# Mutating a minibinder against a barstar domain-containing protein

The target is a barstar (barnase inhibitor) domain-containing protein from Actinomycetes.

Target sequence: MDEVIEVLRREFEAEEGSFLLRLRGDLEWDRTAFSRLERAMRTACECSQGSEKLDRWLAEGFYEIATWVPVWTSHPNFPRPTPAAYYEDCTERISDLAGWFFRGWHNYGEGYQWSDV

Starting minibinder: MAEKFKELFLRLIKAWATLFGLNPEQLEKLVKYVTEPYAREVEAAAATGNPKKFTKMVEAENEEGIAEIKAQS

Computed backbone of the complex, before any changes:
Amino acid sequence: MDEVIEVLRREFEAEEGSFLLRLRGDLEWDRTAFSRLERAMRTACECSQGSEKLDRWLAEGFYEIATWVPVWTSHPNFPRPTPAAYYEDCTERISDLAGWFFRGWHNYGEGYQWSDV
Amino acid sequence: MAEKFKELFLRLIKAWATLFGLNPEQLEKLVKYVTEPYAREVEAAAATGNPKKFTKMVEAENEEGIAEIKAQS
């Protein structure tokens, strides 16, 4: 958990190499940064689902990911990653993880594999 | 301004100019807007060494500058 929190802290603090900074500062979908972020978000959801309280900084970060990624990357001038199916899977994954984080549960059945996109 | 933040500053200006379709004249206006004397807040954010504060301040100035530039067109 502490390792996951540190990954998310570096991401939400806009440290060099973070996914959001690459999107906003380079107009680039960094797949390695996305995978690192997505895995950390999954683990944070797993570890938080029994809690009635959410840390504000985590909530802010999840909210920013879920809202800003589709807004920025849907802009006509943004060079979206290919194939389009990968991009669509990623935005769906972000939405699902944010929903899981804020609700504390998800609708996928037992045995669903949260694989990298 | 620290060297790493100078690079980040330019990255953010160029990326936002590209995303919002600024032509070269509009880009020059945006650069001037963000570097005007009232950009002390950007310099102060850079002095903290905090990338989040620096990035958010530059983005706030970009947003205001782009809105002003678009209003003129």

All structures and outcomes here are computed, with a prediction of the interface, rather than an experiment, deciding each comparison.

## Design 1

With the starting minibinder as the template, what does R11N+A15E do?

The design underperforms by a wide margin in silico. In the template's first helix, Arg11 forms salt bridges with target Glu16 and Asp26, and Ala15 rests against target Gly25 and Leu27. The variant has no reliable predicted pose, but neutral asparagine cannot form those bridges, and glutamate probably brings unwelcome bulk and negative charge near Asp26.

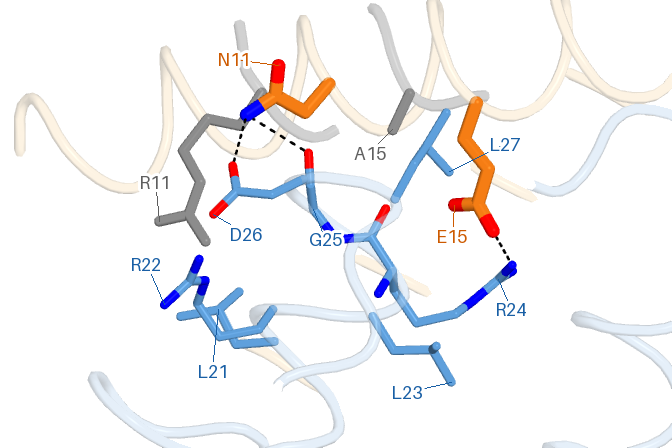
A15E and R11N beside target Leu21 through Leu27, with old side chains gray, new ones orange and target residues blue. Only one of the repeated predictions is pictured each time, with dashes for its possible hydrogen bonds; some don't hold up in repeat predictions, and the text doesn't count them.

## Design 2

How does R11A+K52R+K56R compare with the template?

It underperforms in silico. The template's third helix uses Lys52 to touch target Glu13, including a hydrogen bond between backbones, and Lys56 to pair with target Glu64. Arginine preserves both charges, so the loss of binder Arg11's salt bridges is the likelier cause, though the mutations are not separated and the new pose is uncertain.

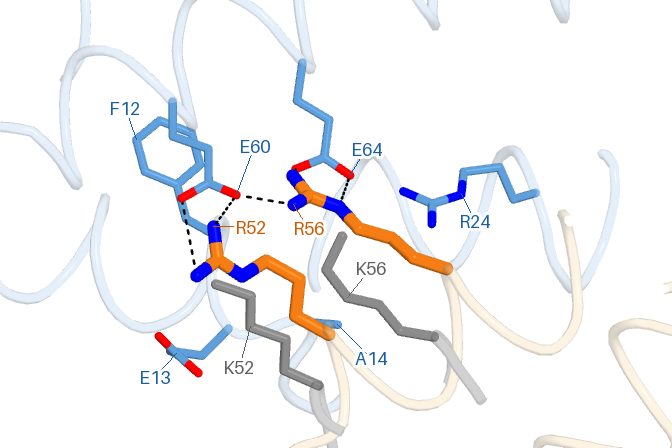
K52R and K56R with target Glu13, Arg24, Glu60 and Glu64.

## Design 3

What follows from L12K+F20M, both in the first helix?

This pair underperforms badly in silico and cannot be placed on the target with confidence. In the template, Leu12 grazes target Arg24 and Gly25, while Phe20 leans on target Trp72. A lysine beside Arg24 may be repelled, and methionine gives up an aromatic contact; either could contribute.

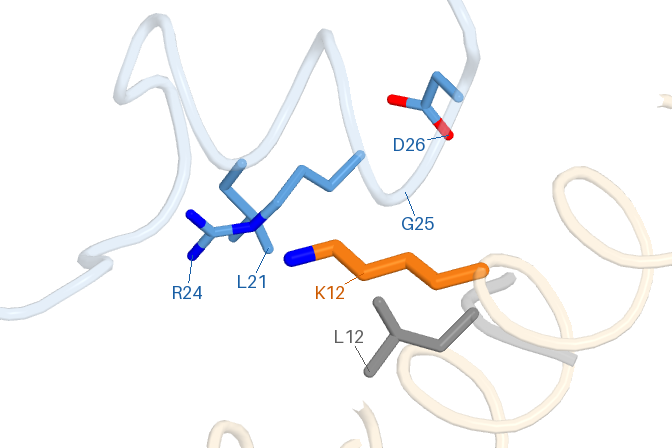
L12K laid onto the template's pose, near target Leu21, Arg24, Gly25 and Asp26.

## Design 4

Where does R11H+L19M+E59W rank?

Far below the template: it underperforms in silico, with no dependable pose. Besides Arg11, it replaces binder Leu19, which nestles among target Leu27, Trp72, His75, Asn77 and Phe78, and binder Glu59, which pairs with target Arg24. Charge pairing and hydrophobic fit change together, so no single mutation can be blamed.

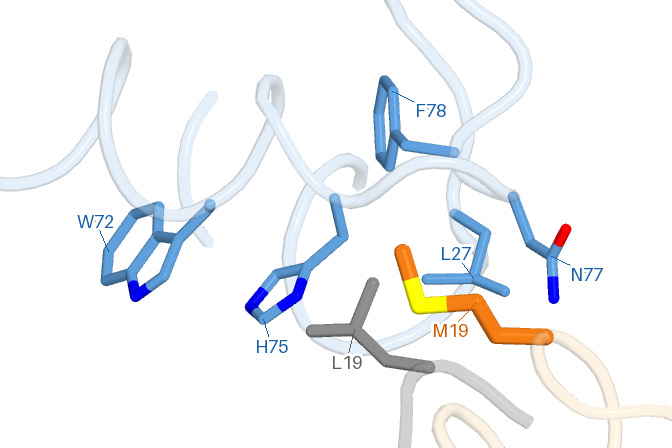
L19M among target Leu27, Trp72, His75, Asn77 and Phe78.

## Design 5

What is the effect of L8I+R11Q+L19R?

In silico, the design underperforms heavily. Its pose is unresolved, so the explanation rests on the template. Isoleucine reshapes the side chain that meets target Leu21, glutamine removes the charge facing target Glu16 and Asp26, and arginine would put a charge into the largely hydrophobic pocket around binder position 19.

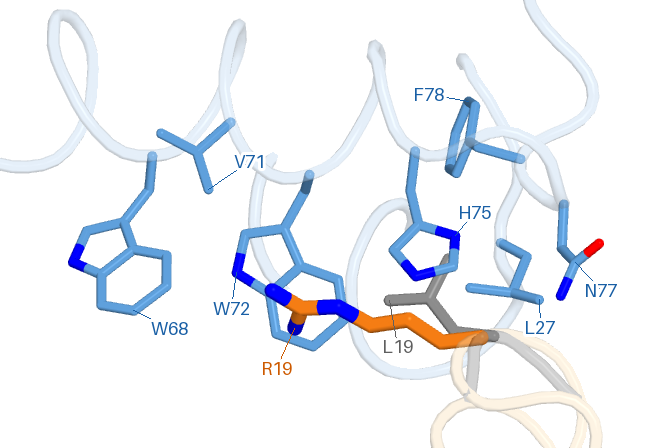
L19R laid onto the template's pose, with target Leu27, Trp68, Trp72, His75 and Phe78.

## Design 6

How does L19I fare on its own?

It outperforms in silico and becomes the template. Like leucine, binder Ile19 contacts target Leu27, Trp72, His75 and Phe78. It no longer presses against target Asn77 but keeps its backbone hydrogen bond to that residue.

Elsewhere, binder Arg11, Leu12 and Trp16 gain contacts with target Gly25, Arg24 and Trp68, respectively. Isoleucine is similarly hydrophobic but branches closer to the backbone, which may let the whole helix settle more snugly.

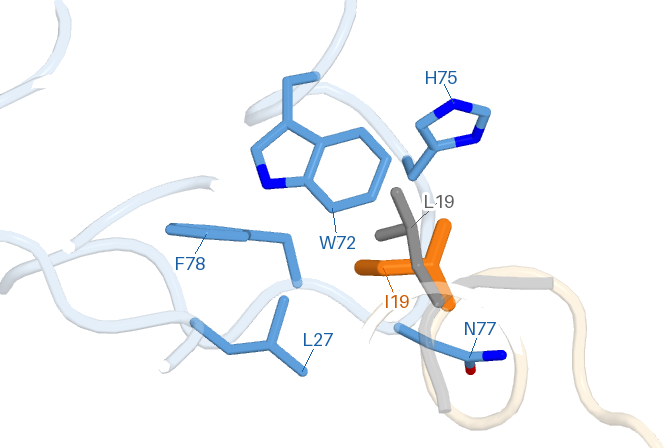
L19I surrounded by target Leu27, Trp72, His75, Asn77 and Phe78.

## Design 7

What happens when this template takes L12N+K56L?

The result underperforms sharply in silico. Binder Leu12 lies against target Arg24 in the template, and binder Lys56 forms a salt bridge with target Glu64. No trustworthy pose emerges for the variant, but asparagine offers less nonpolar surface and leucine has no charge, so both interactions plausibly suffer.

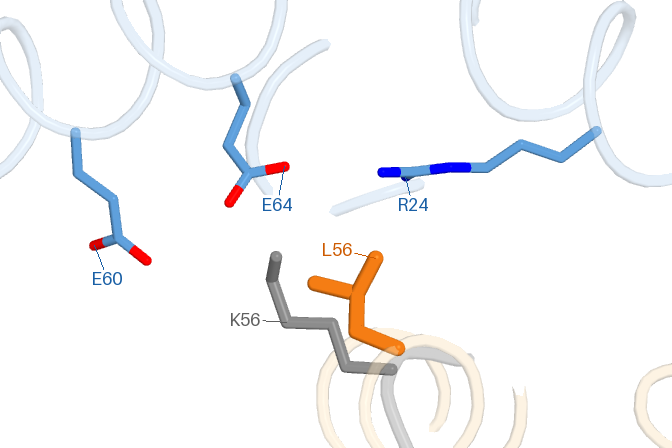
K56L laid onto the template's pose, near target Arg24, Glu60 and Glu64.

## Design 8

How does the binder respond to N50A+K52V+E59Q?

It underperforms greatly in silico, and its placement becomes uncertain. In the template, loop residue Asn50 just brushes target Glu13, Lys52 touches Glu13 and pairs with target Glu60, and Glu59 pairs with target Arg24. Valine and glutamine can sustain neither salt bridge, a possible cause, although the two losses need not matter equally.

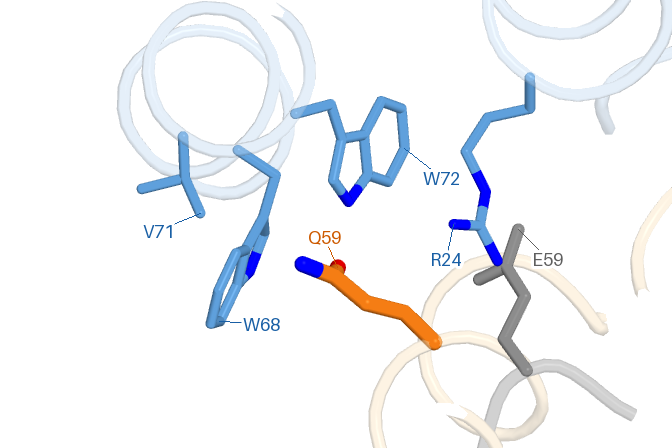
E59Q with target Arg24, Trp68, Val71 and Trp72.

## Design 9

What comes of A2S+N50S+E61A?

The design outperforms by a large margin in silico, and all three mutations are carried forward. Binder positions 2, in a loop, and 61, in the third helix, have no persistent target contact before or after. Binder Ser50 only skims target Glu13, as asparagine does. The contacts do not explain the gain.

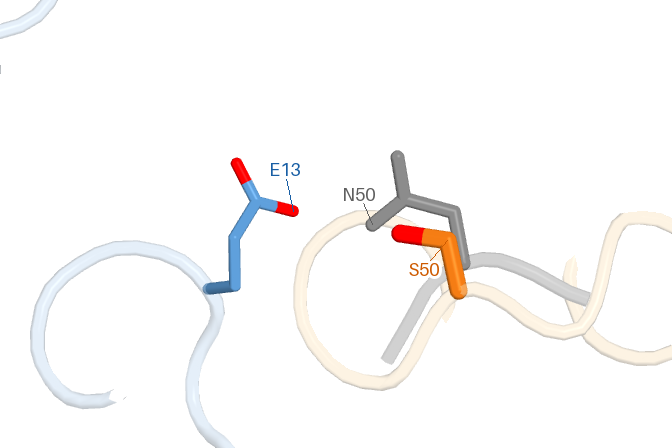
N50S beside target Glu13.

## Design 10

How does W16H+T18I measure up?

It ties roughly with the template in silico and is not kept. Binder Trp16 touches target Trp68 and Trp72, whereas the smaller histidine retains only Trp72. Binder Ile18, like threonine, lies against target Leu27 and hydrogen-bonds to target Asn77 through its backbone. The threonine hydroxyl and the Trp68 contact thus seem dispensable, unless the two mutations offset each other.

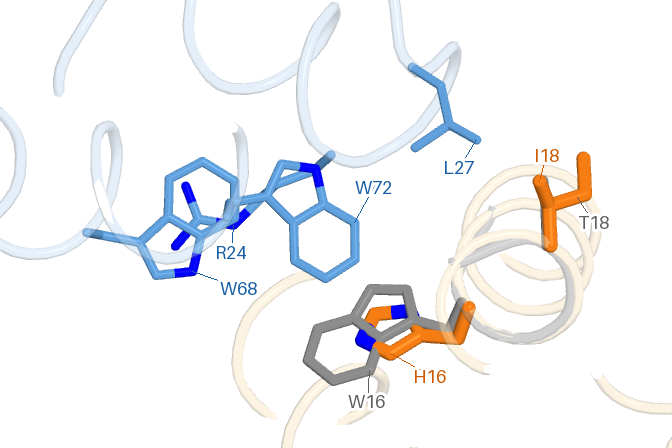
T18I and W16H with target Arg24, Leu27, Trp68 and Trp72.

## Design 11

What does I19L+K52G change?

The variant underperforms markedly in silico. Binder Leu19 loses isoleucine's contact with target Leu27, though it adds contact with target Asn77 and a backbone hydrogen bond to target His75. Binder Gly52 keeps the backbone bond to target Glu13 but has no side chain to rest on it or pair with target Glu60.

Binder Ser50 gains a hydrogen bond to Glu13, while Thr18 loses its own to Asn77. Design 6 already favors isoleucine, and removing the lysine probably adds to the cost.

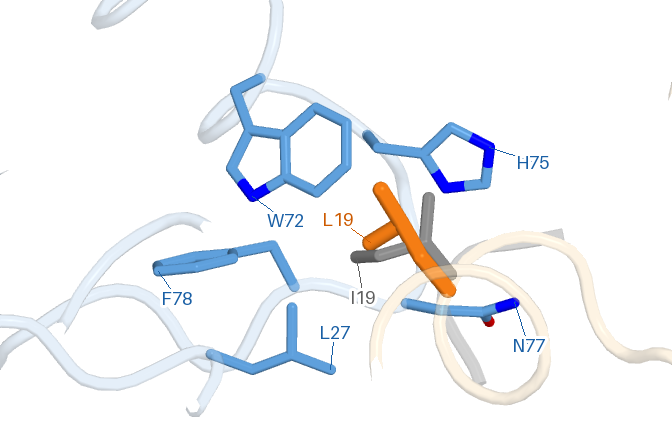
I19L among target Leu27, Trp72, His75, Asn77 and Phe78.

## Design 12

Where does L8G+W16L leave the binder?

Far behind the template, underperforming in silico without a convincing pose. Glycine deletes the side chain that covers target Leu21 and tends to destabilize helices. Leucine replaces the broad ring that meets target Trp68 and Trp72. Both mutations plausibly erode the hydrophobic face of the first helix.

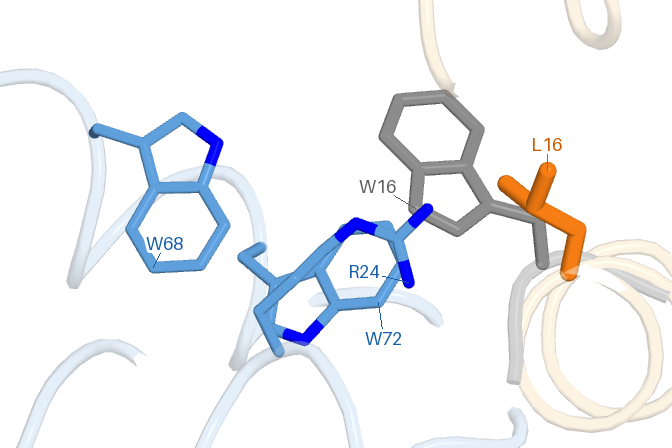
W16L near target Arg24, Trp68 and Trp72.

## Design 13

What is the outcome of K52F+K56R?

In silico it underperforms the template. Binder Phe52 trades lysine's hydrogen bond and salt bridge for contact with target Phe12, Leu20, Glu60, Gly61 and Glu64. Binder Arg56 lies against target Trp68 instead of pairing with Glu64.

The first helix also changes partners. Its Lys4 now bonds with target Glu13 and its Arg11 touches target Leu21, but Leu8, Trp16 and Thr18 lose their links to target Leu21, Trp72 and Asn77, respectively. The new contacts apparently fail to repay those lost.

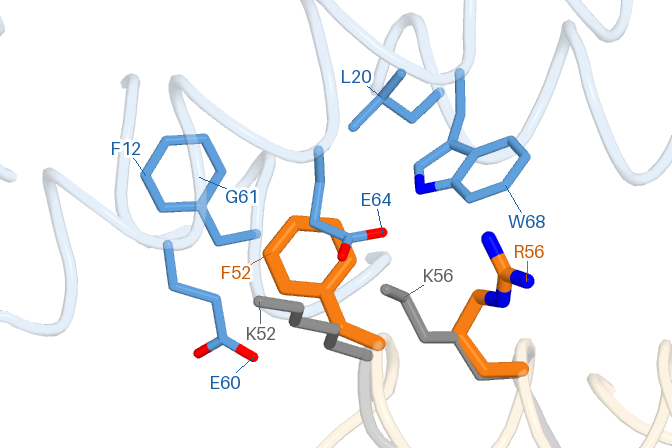
K52F and K56R, with the old binder laid onto the new pose, near target Phe12, Leu20, Glu60, Glu64 and Trp68.

## Design 14

What does E59S do by itself?

Performance in silico is essentially unchanged, and the template stays. Binder Glu59 lies along target Arg24 and forms a salt bridge with it, while serine makes no lasting target contact. That bridge seems to contribute little, perhaps because water competes for both charges. In hindsight, K52V is a stronger suspect than E59Q in design 8.

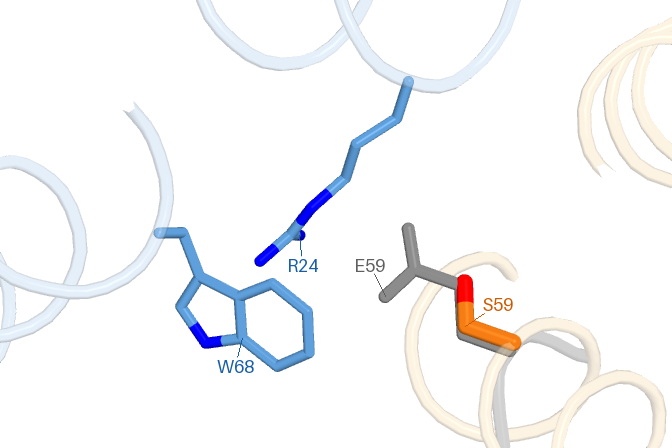
E59S with target Arg24 and Trp68.

## Design 15

How does L8F+R11Y+F20P perform?

It underperforms severely in silico, leaving no credible pose to inspect. Phenylalanine enlarges the side chain facing target Leu21, and tyrosine removes the charge facing target Glu16 and Asp26. Proline replaces binder Phe20, which in this template touches target His75, and may distort the helix because it lacks a backbone amide hydrogen.

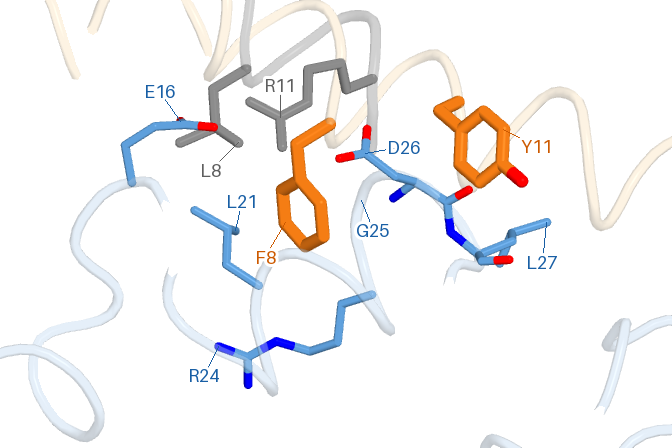
R11Y and L8F laid onto the template's pose, near target Glu16, Leu21, Gly25 and Asp26.

## Design 16

What results from P37T+E68K?

This pair outperforms in silico and joins the template. Neither binder position 37, in the second helix, nor 68, in the third, contacts the target consistently in either version, so contacts give no explanation. Removing a helical proline might help the fold, and added positive charge might suit an acidic target, but neither idea is tested separately.

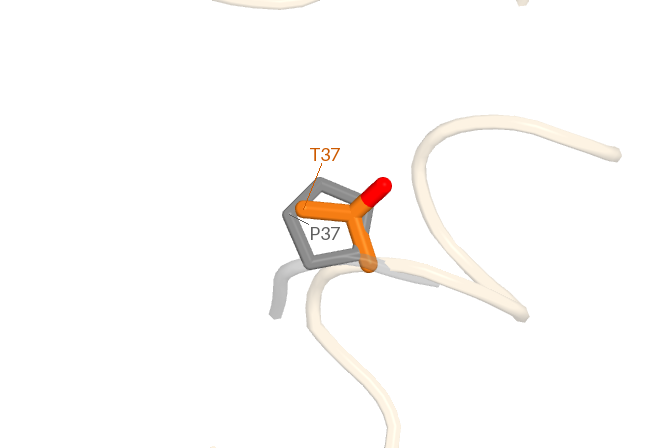
P37T, with no target residue close enough to be drawn.

## Design 17

How does R11Y+W16L stand against the updated template?

It underperforms by a long way in silico. Binder Tyr11 touches target Leu21, Gly25 and Asp26 and hydrogen-bonds to Asp26, but arginine's salt bridges are gone. Binder Leu16 still reaches target Trp72. Binder Thr55 comes to rest on target Arg24 in place of Glu59, and binder Leu8 leaves Leu21. A neutral hydrogen bond appears a poor substitute for charge pairing, though W16L may share the blame.

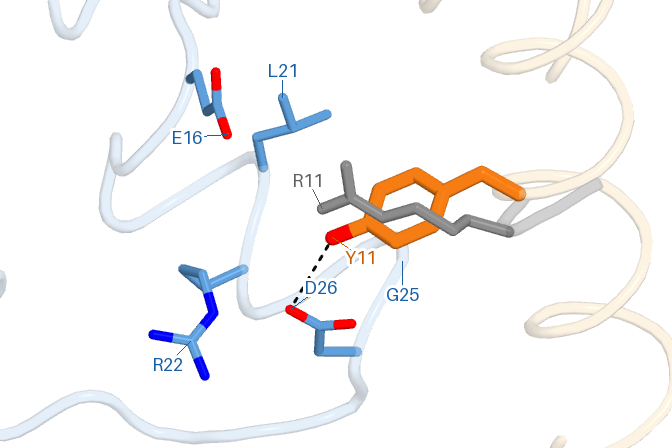
R11Y with target Glu16, Leu21, Arg22, Gly25 and Asp26.

## Design 18

What happens with W16H+K68I?

The design runs about level in silico, so neither mutation is retained. Binder His16 preserves tryptophan's contact with target Trp72, and binder position 68 still has no regular partner. Binder Lys56 comes close to the like-charged target Arg24 without an evident net cost. As in design 10, a smaller aromatic ring seems adequate at position 16.

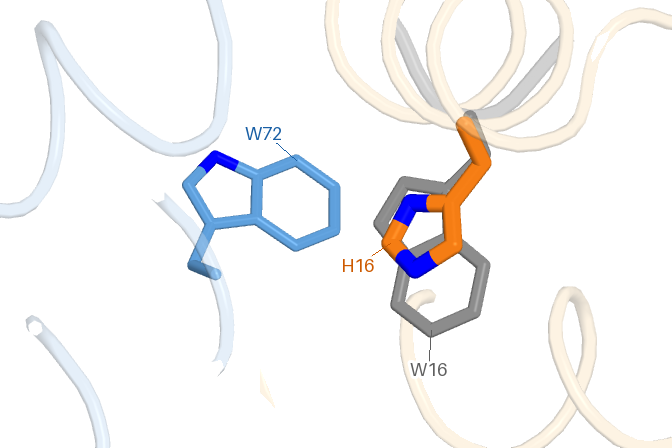
W16H beside target Trp72.

## Design 19

What is the effect of A15F alone?

It underperforms drastically in silico. Binder Ala15 sits against target Gly25 and Leu27. Phenylalanine keeps Leu27 and reaches target Leu23, Arg24, Trp72 and Phe78, but loses Gly25. The small methyl group probably allows a close approach to the target that a bulky ring prevents, so touching more residues need not mean a better fit.

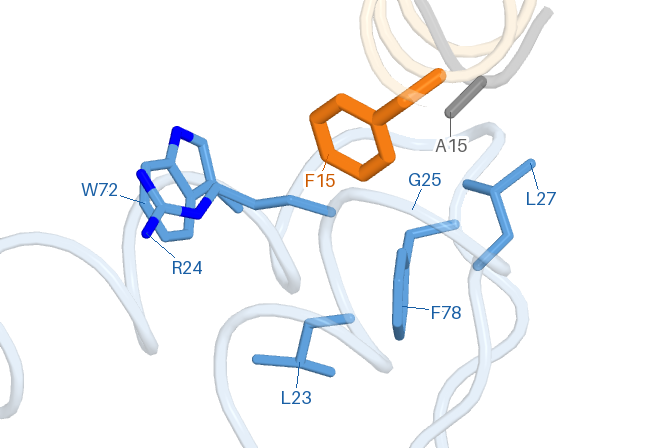
A15F among target Leu23, Arg24, Gly25, Leu27, Trp72 and Phe78.

## What this target wants from a binder

The best overall is design 16, which carries A2S+L19I+P37T+N50S+E61A+E68K. It far outperforms the starting minibinder in silico, and its interface is predicted with confidence.

Final sequence: MSEKFKELFLRLIKAWATIFGLNPEQLEKLVKYVTETYAREVEAAAATGSPKKFTKMVEAANEEGIAKIKAQS

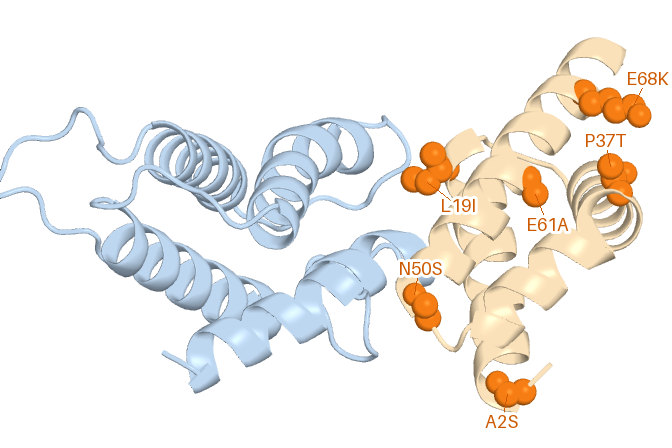
The whole final complex, with the target pale blue, the binder pale orange and side chains that differ from the start as orange spheres.

The predictions favor a first helix that fits closely against the target. The clearest evidence comes from single mutations: isoleucine is preferred to leucine at binder position 19, in the pocket of target Leu27, Trp72, His75 and Phe78, and alanine is strongly preferred to phenylalanine at position 15, against target Gly25 and Leu27.

Combined mutations suggest the rest. Binder Arg11 suits target Glu16 and Asp26, and every design replacing it underperforms. Leucines at binder positions 8 and 12 cover target Leu21 and Arg24. Position 16 appears to accept tryptophan or histidine against target Trp72, and position 18 threonine or isoleucine against target Leu27. On the third helix, the predictions favor keeping Lys52 and Lys56, both paired with target Glu60 in the final model, while binder Glu59 can give up its salt bridge at little cost.

The predictions argue against bulk at position 15 and, less directly, against losing positive charge at 11, 52 or 56, adding charge at 12 or 19, and putting glycine or proline in the first helix. They also favor the mutation sets of designs 9 and 16, which lie largely outside the interface and help for reasons the contacts do not reveal.